Biochemist: The target is a 3-dehydroquinate synthase domain-containing protein from Viridiplantae.

Target sequence: MDQSVSEASSRAPKIVEVDLGNRSYPIYIGSGLLDQPDLLQRHIHGKRVLVVTNDTVGPLYLDKVTEALTRGNPNVSVESETLMKVFDKAIESRLDRRCTFVALGGGVIGDMCGFAAAAFLRGVNFIQIPTTVMAQVDSSVGGKTGINHPLGKNLIGAFYQPQCVLIDTDTLNTLPDRELASGLAEVVKYGLIRDAEFFEWQEKNMAKLMARDPSALAYAIKRSV

Starting binder: RRRFRRFRDADEFRRYARRALYRAWRPLLFLRRFRDGDDDDDDEELAEEITDRALEALLEAADDDDDDDDDYERRYERVAELAYERYVRRLFRR

Structure prediction before any mutation:
Amino acid sequence: MDQSVSEASSRAPKIVEVDLGNRSYPIYIGSGLLDQPDLLQRHIHGKRVLVVTNDTVGPLYLDKVTEALTRGNPNVSVESETLMKVFDKAIESRLDRRCTFVALGGGVIGDMCGFAAAAFLRGVNFIQIPTTVMAQVDSSVGGKTGINHPLGKNLIGAFYQPQCVLIDTDTLNTLPDRELASGLAEVVKYGLIRDAEFFEWQEKNMAKLMARDPSALAYAIKRSV
Amino acid sequence: RRRFRRFRDADEFRRYARRALYRAWRPLLFLRRFRDGDDDDDDEELAEEITDRALEALLEAADDDDDDDDDYERRYERVAELAYERYVRRLFRR
């Protein structure tokens, strides 16, 4: 079997390359990835970063993300903002075309931040750091971004690819059991419909996944993307 | 390489699809225990009814003499998707 599922290699990222020609990008999957600043920093080409997050996830991980973005890179400055104020903050901060938006949160943050990145100055770079299982398995297969309107879903959006997706499965340790279970139900759907061997593995390993075993989580997420 | 099982006729496909869908409920029933307000004593009965209704609906659609191909893998995928989307997904909504 894949040695990356073993305990000994749980800290090295699994890498899934999304092959989209000149818009190809890596998905990094593993435990403790926010402690490896090189992964994010290789995708920061300018000096300014705007981290887009919410009141739940920001207090949990914003400081760690900021440290990863700036450690060993003193010329990079980081701003942060809630989703509703992204354009205001970007304009007030005088961000230029080389800035990078970072979506730190669940699927709503990822979709709207990607849309904001596509629209701001007609396109700036963005990175996804999904912190829910549902976002890790869904939004990590990138491209579709958007916002919902009260009168309709999927009416406002864009196709726009990230520079990378960083899935640190340690962020699932603070995800409530209820939300973890909902995301894992989508993993069961994938195995049931698309991957019978993976479904058989899930039957034997679902308790490990709910216990947030790092190797089991990384394997399941990689197999789902 | 994934190898989907080949079926001789629609009855063999029906039995396979029913068993596979019902089997999927075991991990989903385990996951449902982590949702607020779930009712464990009704879970298995609900799972059986959802499976039967999804399968019945799909097989009724296939009974109109339009047996255009024997792509049972695609039929299974459609039945599984219908069962999840119509009957399962809302049990895990926030």

Structural biologist: The target-binder complexes are all modeled, so every binding outcome is a prediction rather than a measurement.

Biochemist: How does the binder fare with Arg2→Leu and Leu21→Ala?

Structural biologist: That mutant comes out far behind in the prediction and cannot be placed reliably on the target. Beforehand, loop residue Arg2 only grazes target Arg194, and Leu21 in helix 1 only grazes target Leu192. Such light contacts don't explain so large a loss. The starting binder remains the template, the design we build on.

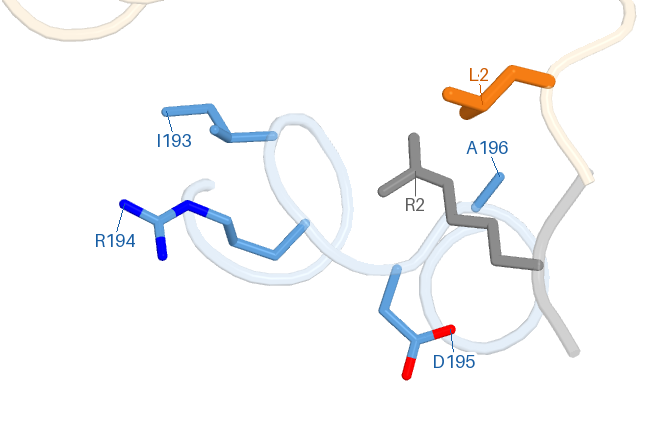
Arg2→Leu is overlaid on the earlier pose near target Arg194 and Asp195, with the old side chain gray, the new one orange and target residues blue. In every panel, a dashed line is a polar contact in that particular model; the discussion ignores those that don't recur across predictions.

Biochemist: What about Arg32→Leu with Tyr84→Phe?

Structural biologist: The pair is predicted to be helpful, and this mutant becomes the template. In helix 3, Phe84 gives up tyrosine's hydrogen bond to target Glu186 but still lies against Ala185, Glu186 and Lys189, suggesting that the hydroxyl is dispensable. Binder position 32 has no lasting target contact either way, though neither substitution can be credited alone.

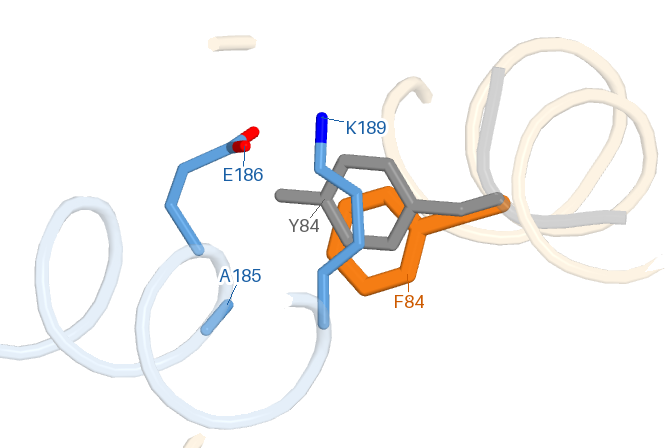
Tyr84→Phe is shown beside target Ala185, Glu186 and Lys189.

Biochemist: And Arg23→Lys with Tyr76→Leu?

Structural biologist: This one falls behind in the prediction, with no dependable binding arrangement. In the template, Arg23 in helix 1 rests on target Phe199 and forms a salt bridge with Glu203, while Tyr76 in helix 3 hydrogen-bonds to the backbone of target Leu192. Lysine keeps the charge but lacks arginine's flat tip, and leucine's side chain cannot hydrogen-bond, so either could matter.

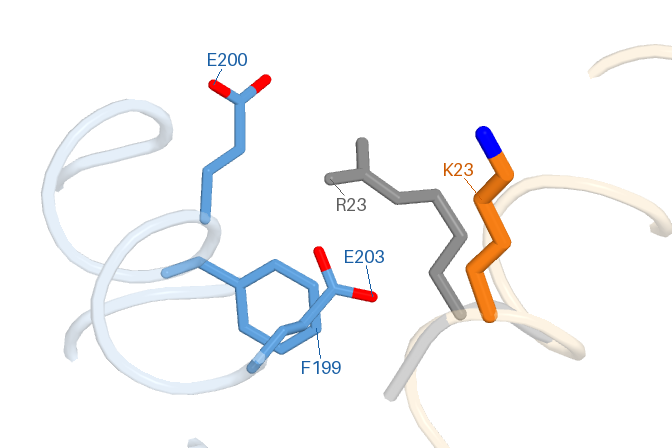
Arg23→Lys appears with target Phe199, Glu200 and Glu203.

Biochemist: What happens with Arg35→Gln and Phe84→Met?

Structural biologist: They are predicted to be very harmful, leaving the binder's placement uncertain. The template's Arg35, in helix 1, makes a backbone hydrogen bond to target Arg178, which glutamine could in principle keep. Flexible methionine may cover target Ala185, Glu186 and Lys189 less well than a ring does, but the two effects aren't separated.

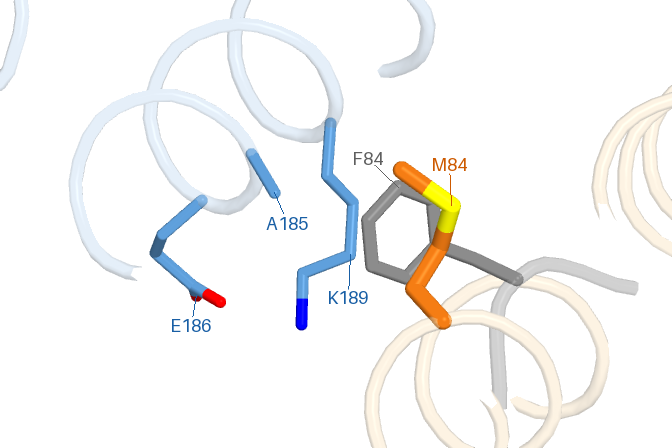
Phe84→Met is drawn against target Ala185, Glu186 and Lys189.

Biochemist: How about Ala20→Gln and Glu85→Asn?

Structural biologist: The mutant comes out ahead in the prediction, so both substitutions carry forward. Asn85 in helix 3 hydrogen-bonds to target Lys189, where the template's glutamate has no stable contact. Binder position 20 just brushes target Leu192 before and after. The new bond is a plausible contributor, though it isn't tested alone.

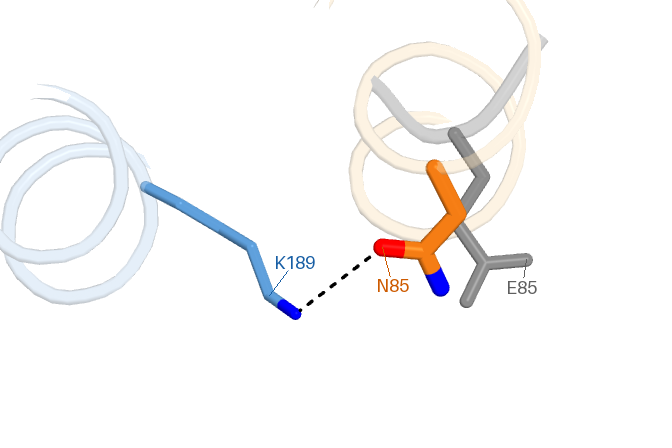
Glu85→Asn is shown near target Lys189.

Biochemist: What do Tyr76→Met and Glu77→Met do?

Structural biologist: Together they are predicted to be harmful. Binder position 76 loses its faint contact with target Leu192, while Met77 leans on target Ile193 as the glutamate does. Elsewhere, binder Arg23 gains packing against target Glu203, and binder Glu81 a salt bridge to target Lys189, so the contacts don't readily explain the decline.

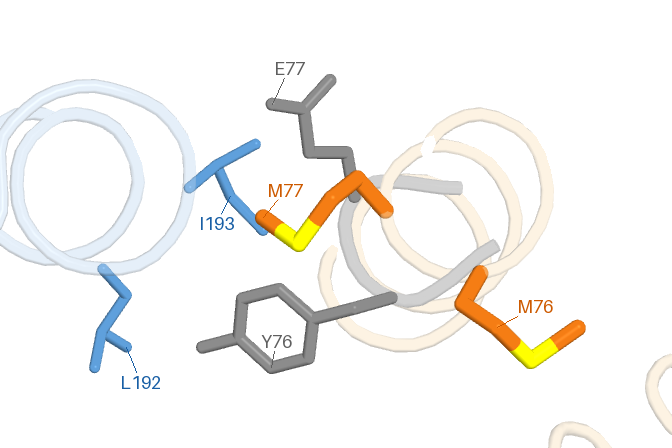
Tyr76→Met and Glu77→Met appear beside target Leu192 and Ile193.

Biochemist: And Phe30→Arg with Asp66→Pro?

Structural biologist: The prediction puts that mutant far behind, without a trustworthy fit to the target. Phe30 in helix 1 normally covers target Met206, Ala207 and Met210, a nonpolar patch that probably suits a charged group poorly. Binder Asp66 has no regular target partner, but proline could alter the shape of its loop.

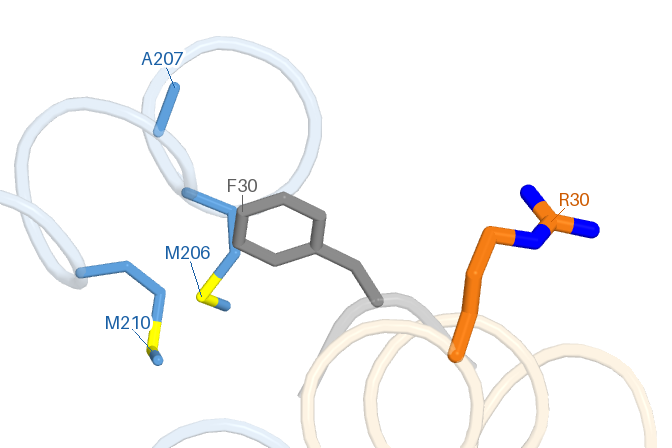
Phe30→Arg is drawn with target Met206, Ala207 and Met210.

Biochemist: What about Arg1→Gln and Leu28→Glu?

Structural biologist: These are predicted to be very harmful too, and no convincing complex emerges. The template's Arg1 only skims target Arg194 and Asp195, whereas Leu28 in helix 1 sits against target Ala185 and Val188. Burying a carboxylate on those nonpolar side chains would be costly, making it the likelier cause.

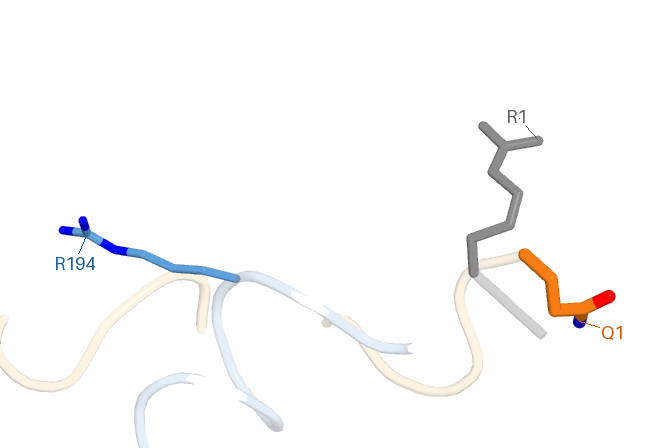
Arg1→Gln is shown near target Arg194.

Biochemist: How does Arg26→Lys with Phe92→Leu compare?

Structural biologist: It lands far behind the template in the prediction. Phe92 in helix 3 spans target Ala181, Ser182 and Ala185, but leucine reaches only Ala185. The salt bridge from binder Asp36 to target Arg178 also disappears. Binder position 26 has no consistent contact in either form, so I suspect the loss of the broad ring.

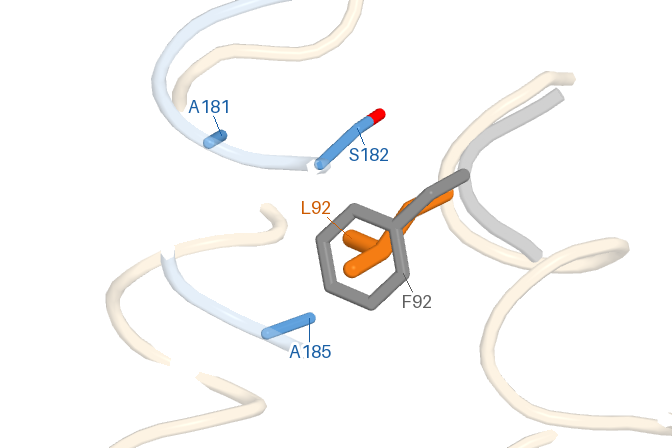
Phe92→Leu appears against target Ala181, Ser182 and Ala185.

Biochemist: Suppose Phe34→Leu accompanies Phe84→Met?

Structural biologist: That combination is predicted to be very harmful, and its binding geometry is unresolved. The template's Phe34, in helix 1, touches target Asp177 and Met210 and shares a backbone hydrogen bond with Arg178. Its Phe84 covers target Ala185, Glu186 and Lys189. Both mutants containing Met84 fare badly, which suggests that this ring matters, although each carries another substitution.

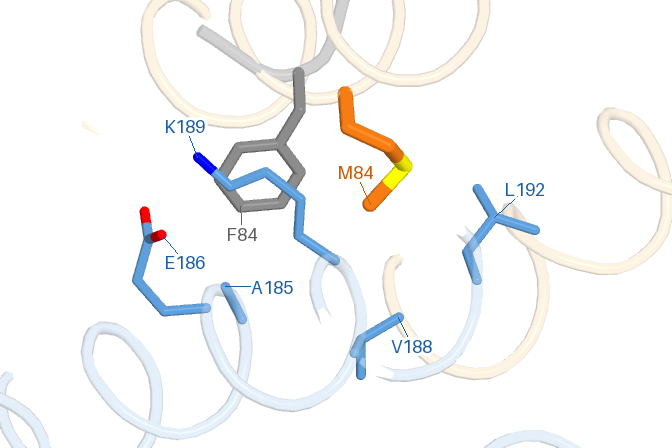
Phe84→Met is shown among target Ala185, Glu186, Val188, Lys189 and Leu192.

Biochemist: What of Ala24→Val and Asp36→Trp?

Structural biologist: This mutant comes out behind in the prediction. In helix 1, Ala24 fits against target Leu192 and Phe199, while valine keeps only Leu192, perhaps because its branched side chain is too bulky there. Trp36 loses aspartate's packing and salt bridge with target Arg178 and finds no steady replacement.

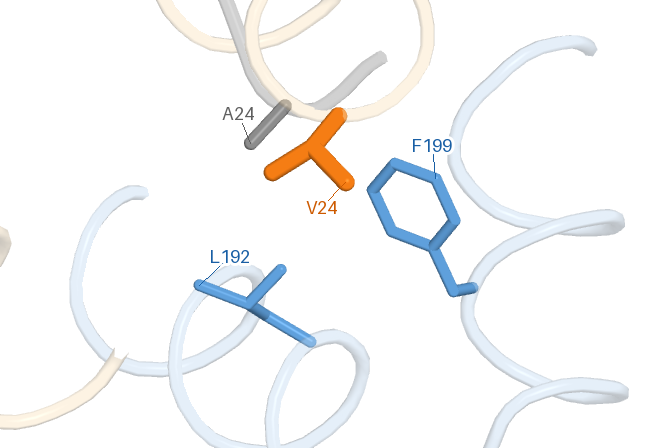
Ala24→Val is drawn beside target Leu192 and Phe199.

Biochemist: And Pro27→Ile with Tyr76→Trp?

Structural biologist: They are predicted to be helpful, and both enter the template. Ile27 keeps proline's contacts with target Val188 and Phe199 and adds Glu203 and Met206; removing proline may also steady helix 1. Trp76 lies against target Leu192 and hydrogen-bonds to its backbone, where tyrosine makes only glancing contact. Either substitution could drive the gain.

Other contacts shift too. Binder Arg23, Arg35 and Glu81 gain interactions with target Glu203, Arg178 and Lys189, respectively, while binder Phe30, Asp36 and Phe84 lose theirs with target Met210, Arg178 and Ala185.

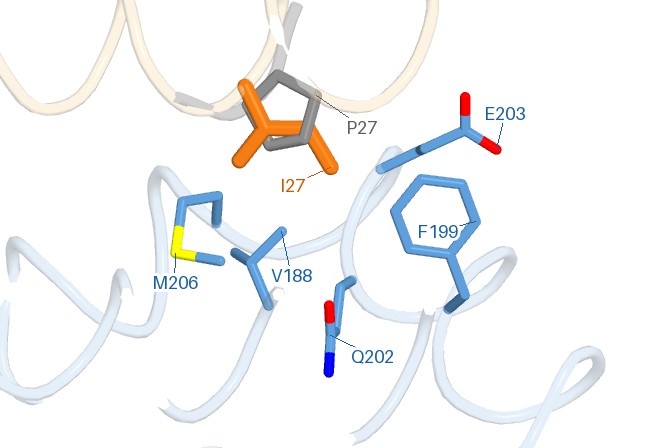
Pro27→Ile appears among target Val188, Phe199, Glu203 and Met206.

Biochemist: What follows from Ile27→Asn and Arg94→Tyr?

Structural biologist: In the prediction, the mutant drops far behind. Asn27 still meets target Glu203 and Met206 but loses Val188 and Phe199, plausibly because an amide matches those hydrophobic residues poorly. At the binder's tail, Tyr94 trades a backbone hydrogen bond to target Arg178 for packing on Met134, which may also contribute. Binder Phe30 regains target Met210, evidently without compensating.

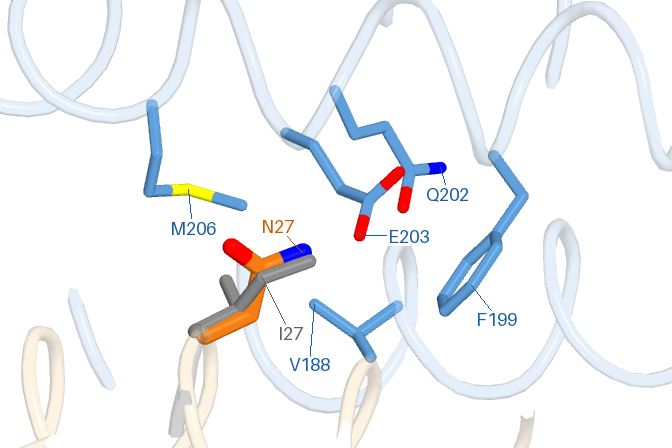
Ile27→Asn is shown with target Val188, Phe199, Glu203 and Met206.

Biochemist: How do Arg2→Ser and Ala80→Gln fare?

Structural biologist: The pair is predicted to be harmful. Ser2 loses the salt bridge that arginine makes to target Glu197 in this template. Gln80 in helix 3 adds target Leu192 to alanine's contact with Ile193, but binder Trp76 loses its hydrogen bond and binder Glu81 its salt bridge. The longer side chain may be crowding its neighbors.

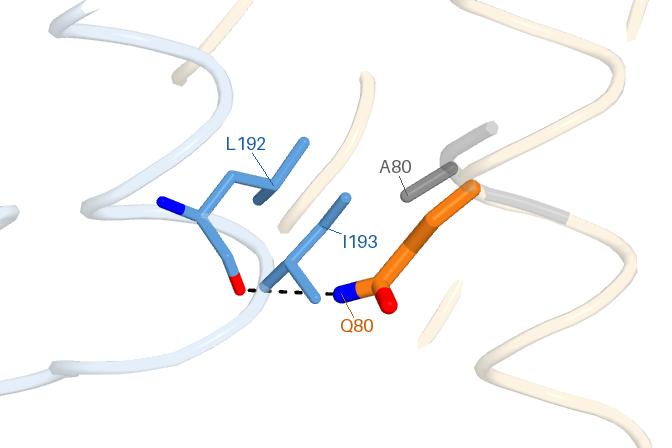
Ala80→Gln is drawn next to target Leu192 and Ile193.

Biochemist: What about Phe30→Tyr and Phe34→Arg?

Structural biologist: This mutant comes out ahead in the prediction and becomes the template. Tyr30 retains target Met206 and Ala207, and Arg34 retains target Met210. Contact with target Ala181 passes from binder Leu31 to Arg35. These small shifts don't clearly explain the gain, though polar tips may suit the edge of the interface.

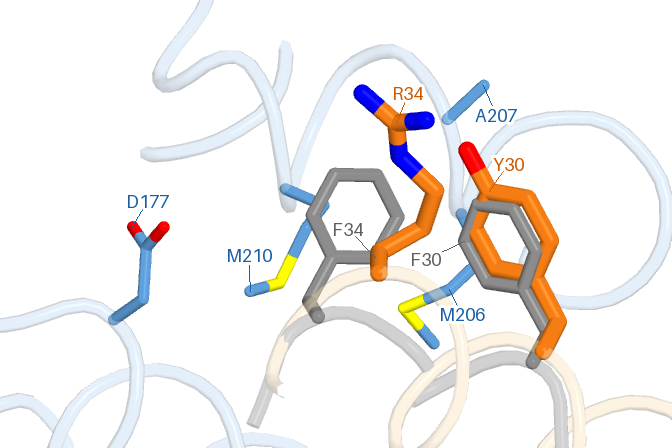
Phe30→Tyr and Phe34→Arg appear with target Asp177, Met206, Ala207 and Met210.

Biochemist: Which design is best overall?

Structural biologist: That latest template, which is far ahead of the starting binder in the prediction and has a confidently modeled interface. It carries Ala20→Gln, Pro27→Ile, Phe30→Tyr, Arg32→Leu, Phe34→Arg, Tyr76→Trp, Tyr84→Phe and Glu85→Asn.

Final binder: RRRFRRFRDADEFRRYARRQLYRAWRILLYLLRRRDGDDDDDDEELAEEITDRALEALLEAADDDDDDDDDYERRWERVAELAFNRYVRRLFRR

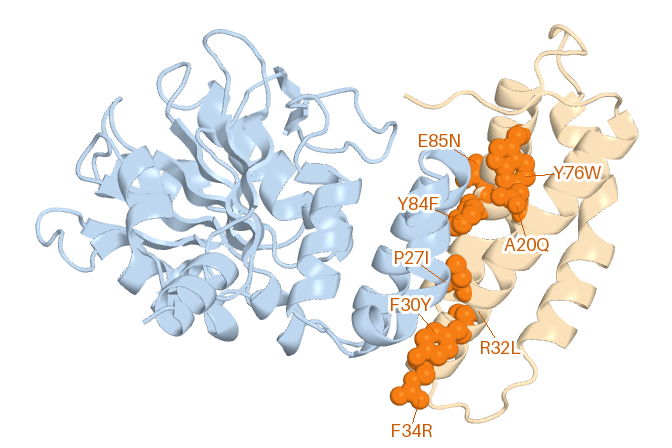
The whole final complex shows the target in pale blue and the binder in pale orange, with side chains that differ from the start as orange spheres.

Biochemist: So what does this target want from a binder?

Structural biologist: The substitutions come in pairs, so individual preferences are inferences. The predictions favor a hydrophobic face on binder helix 1: small Ala24 against target Leu192 and Phe199, aliphatic Ile27 and Leu28 around target Val188, Leu31 on target Leu184 and Met210, and an aromatic ring at position 30 over target Met206 and Ala207.

On helix 3 they favor aromatics, with Trp76 at target Leu192, Phe84 at target Val188 and Lys189, and Phe92 across target Ala181, Ser182 and Ala185. Complementary charges border this core: binder Arg23, Glu77, Glu81 and Arg89 pair with target Glu203, Arg194, Lys189 and Glu186, respectively.

In the binder, the predictions argue against polar or charged side chains at 27 and 28, arginine at 30, extra bulk at 24 and 80, and replacing the rings at 76, 84 and 92 with nonaromatic side chains.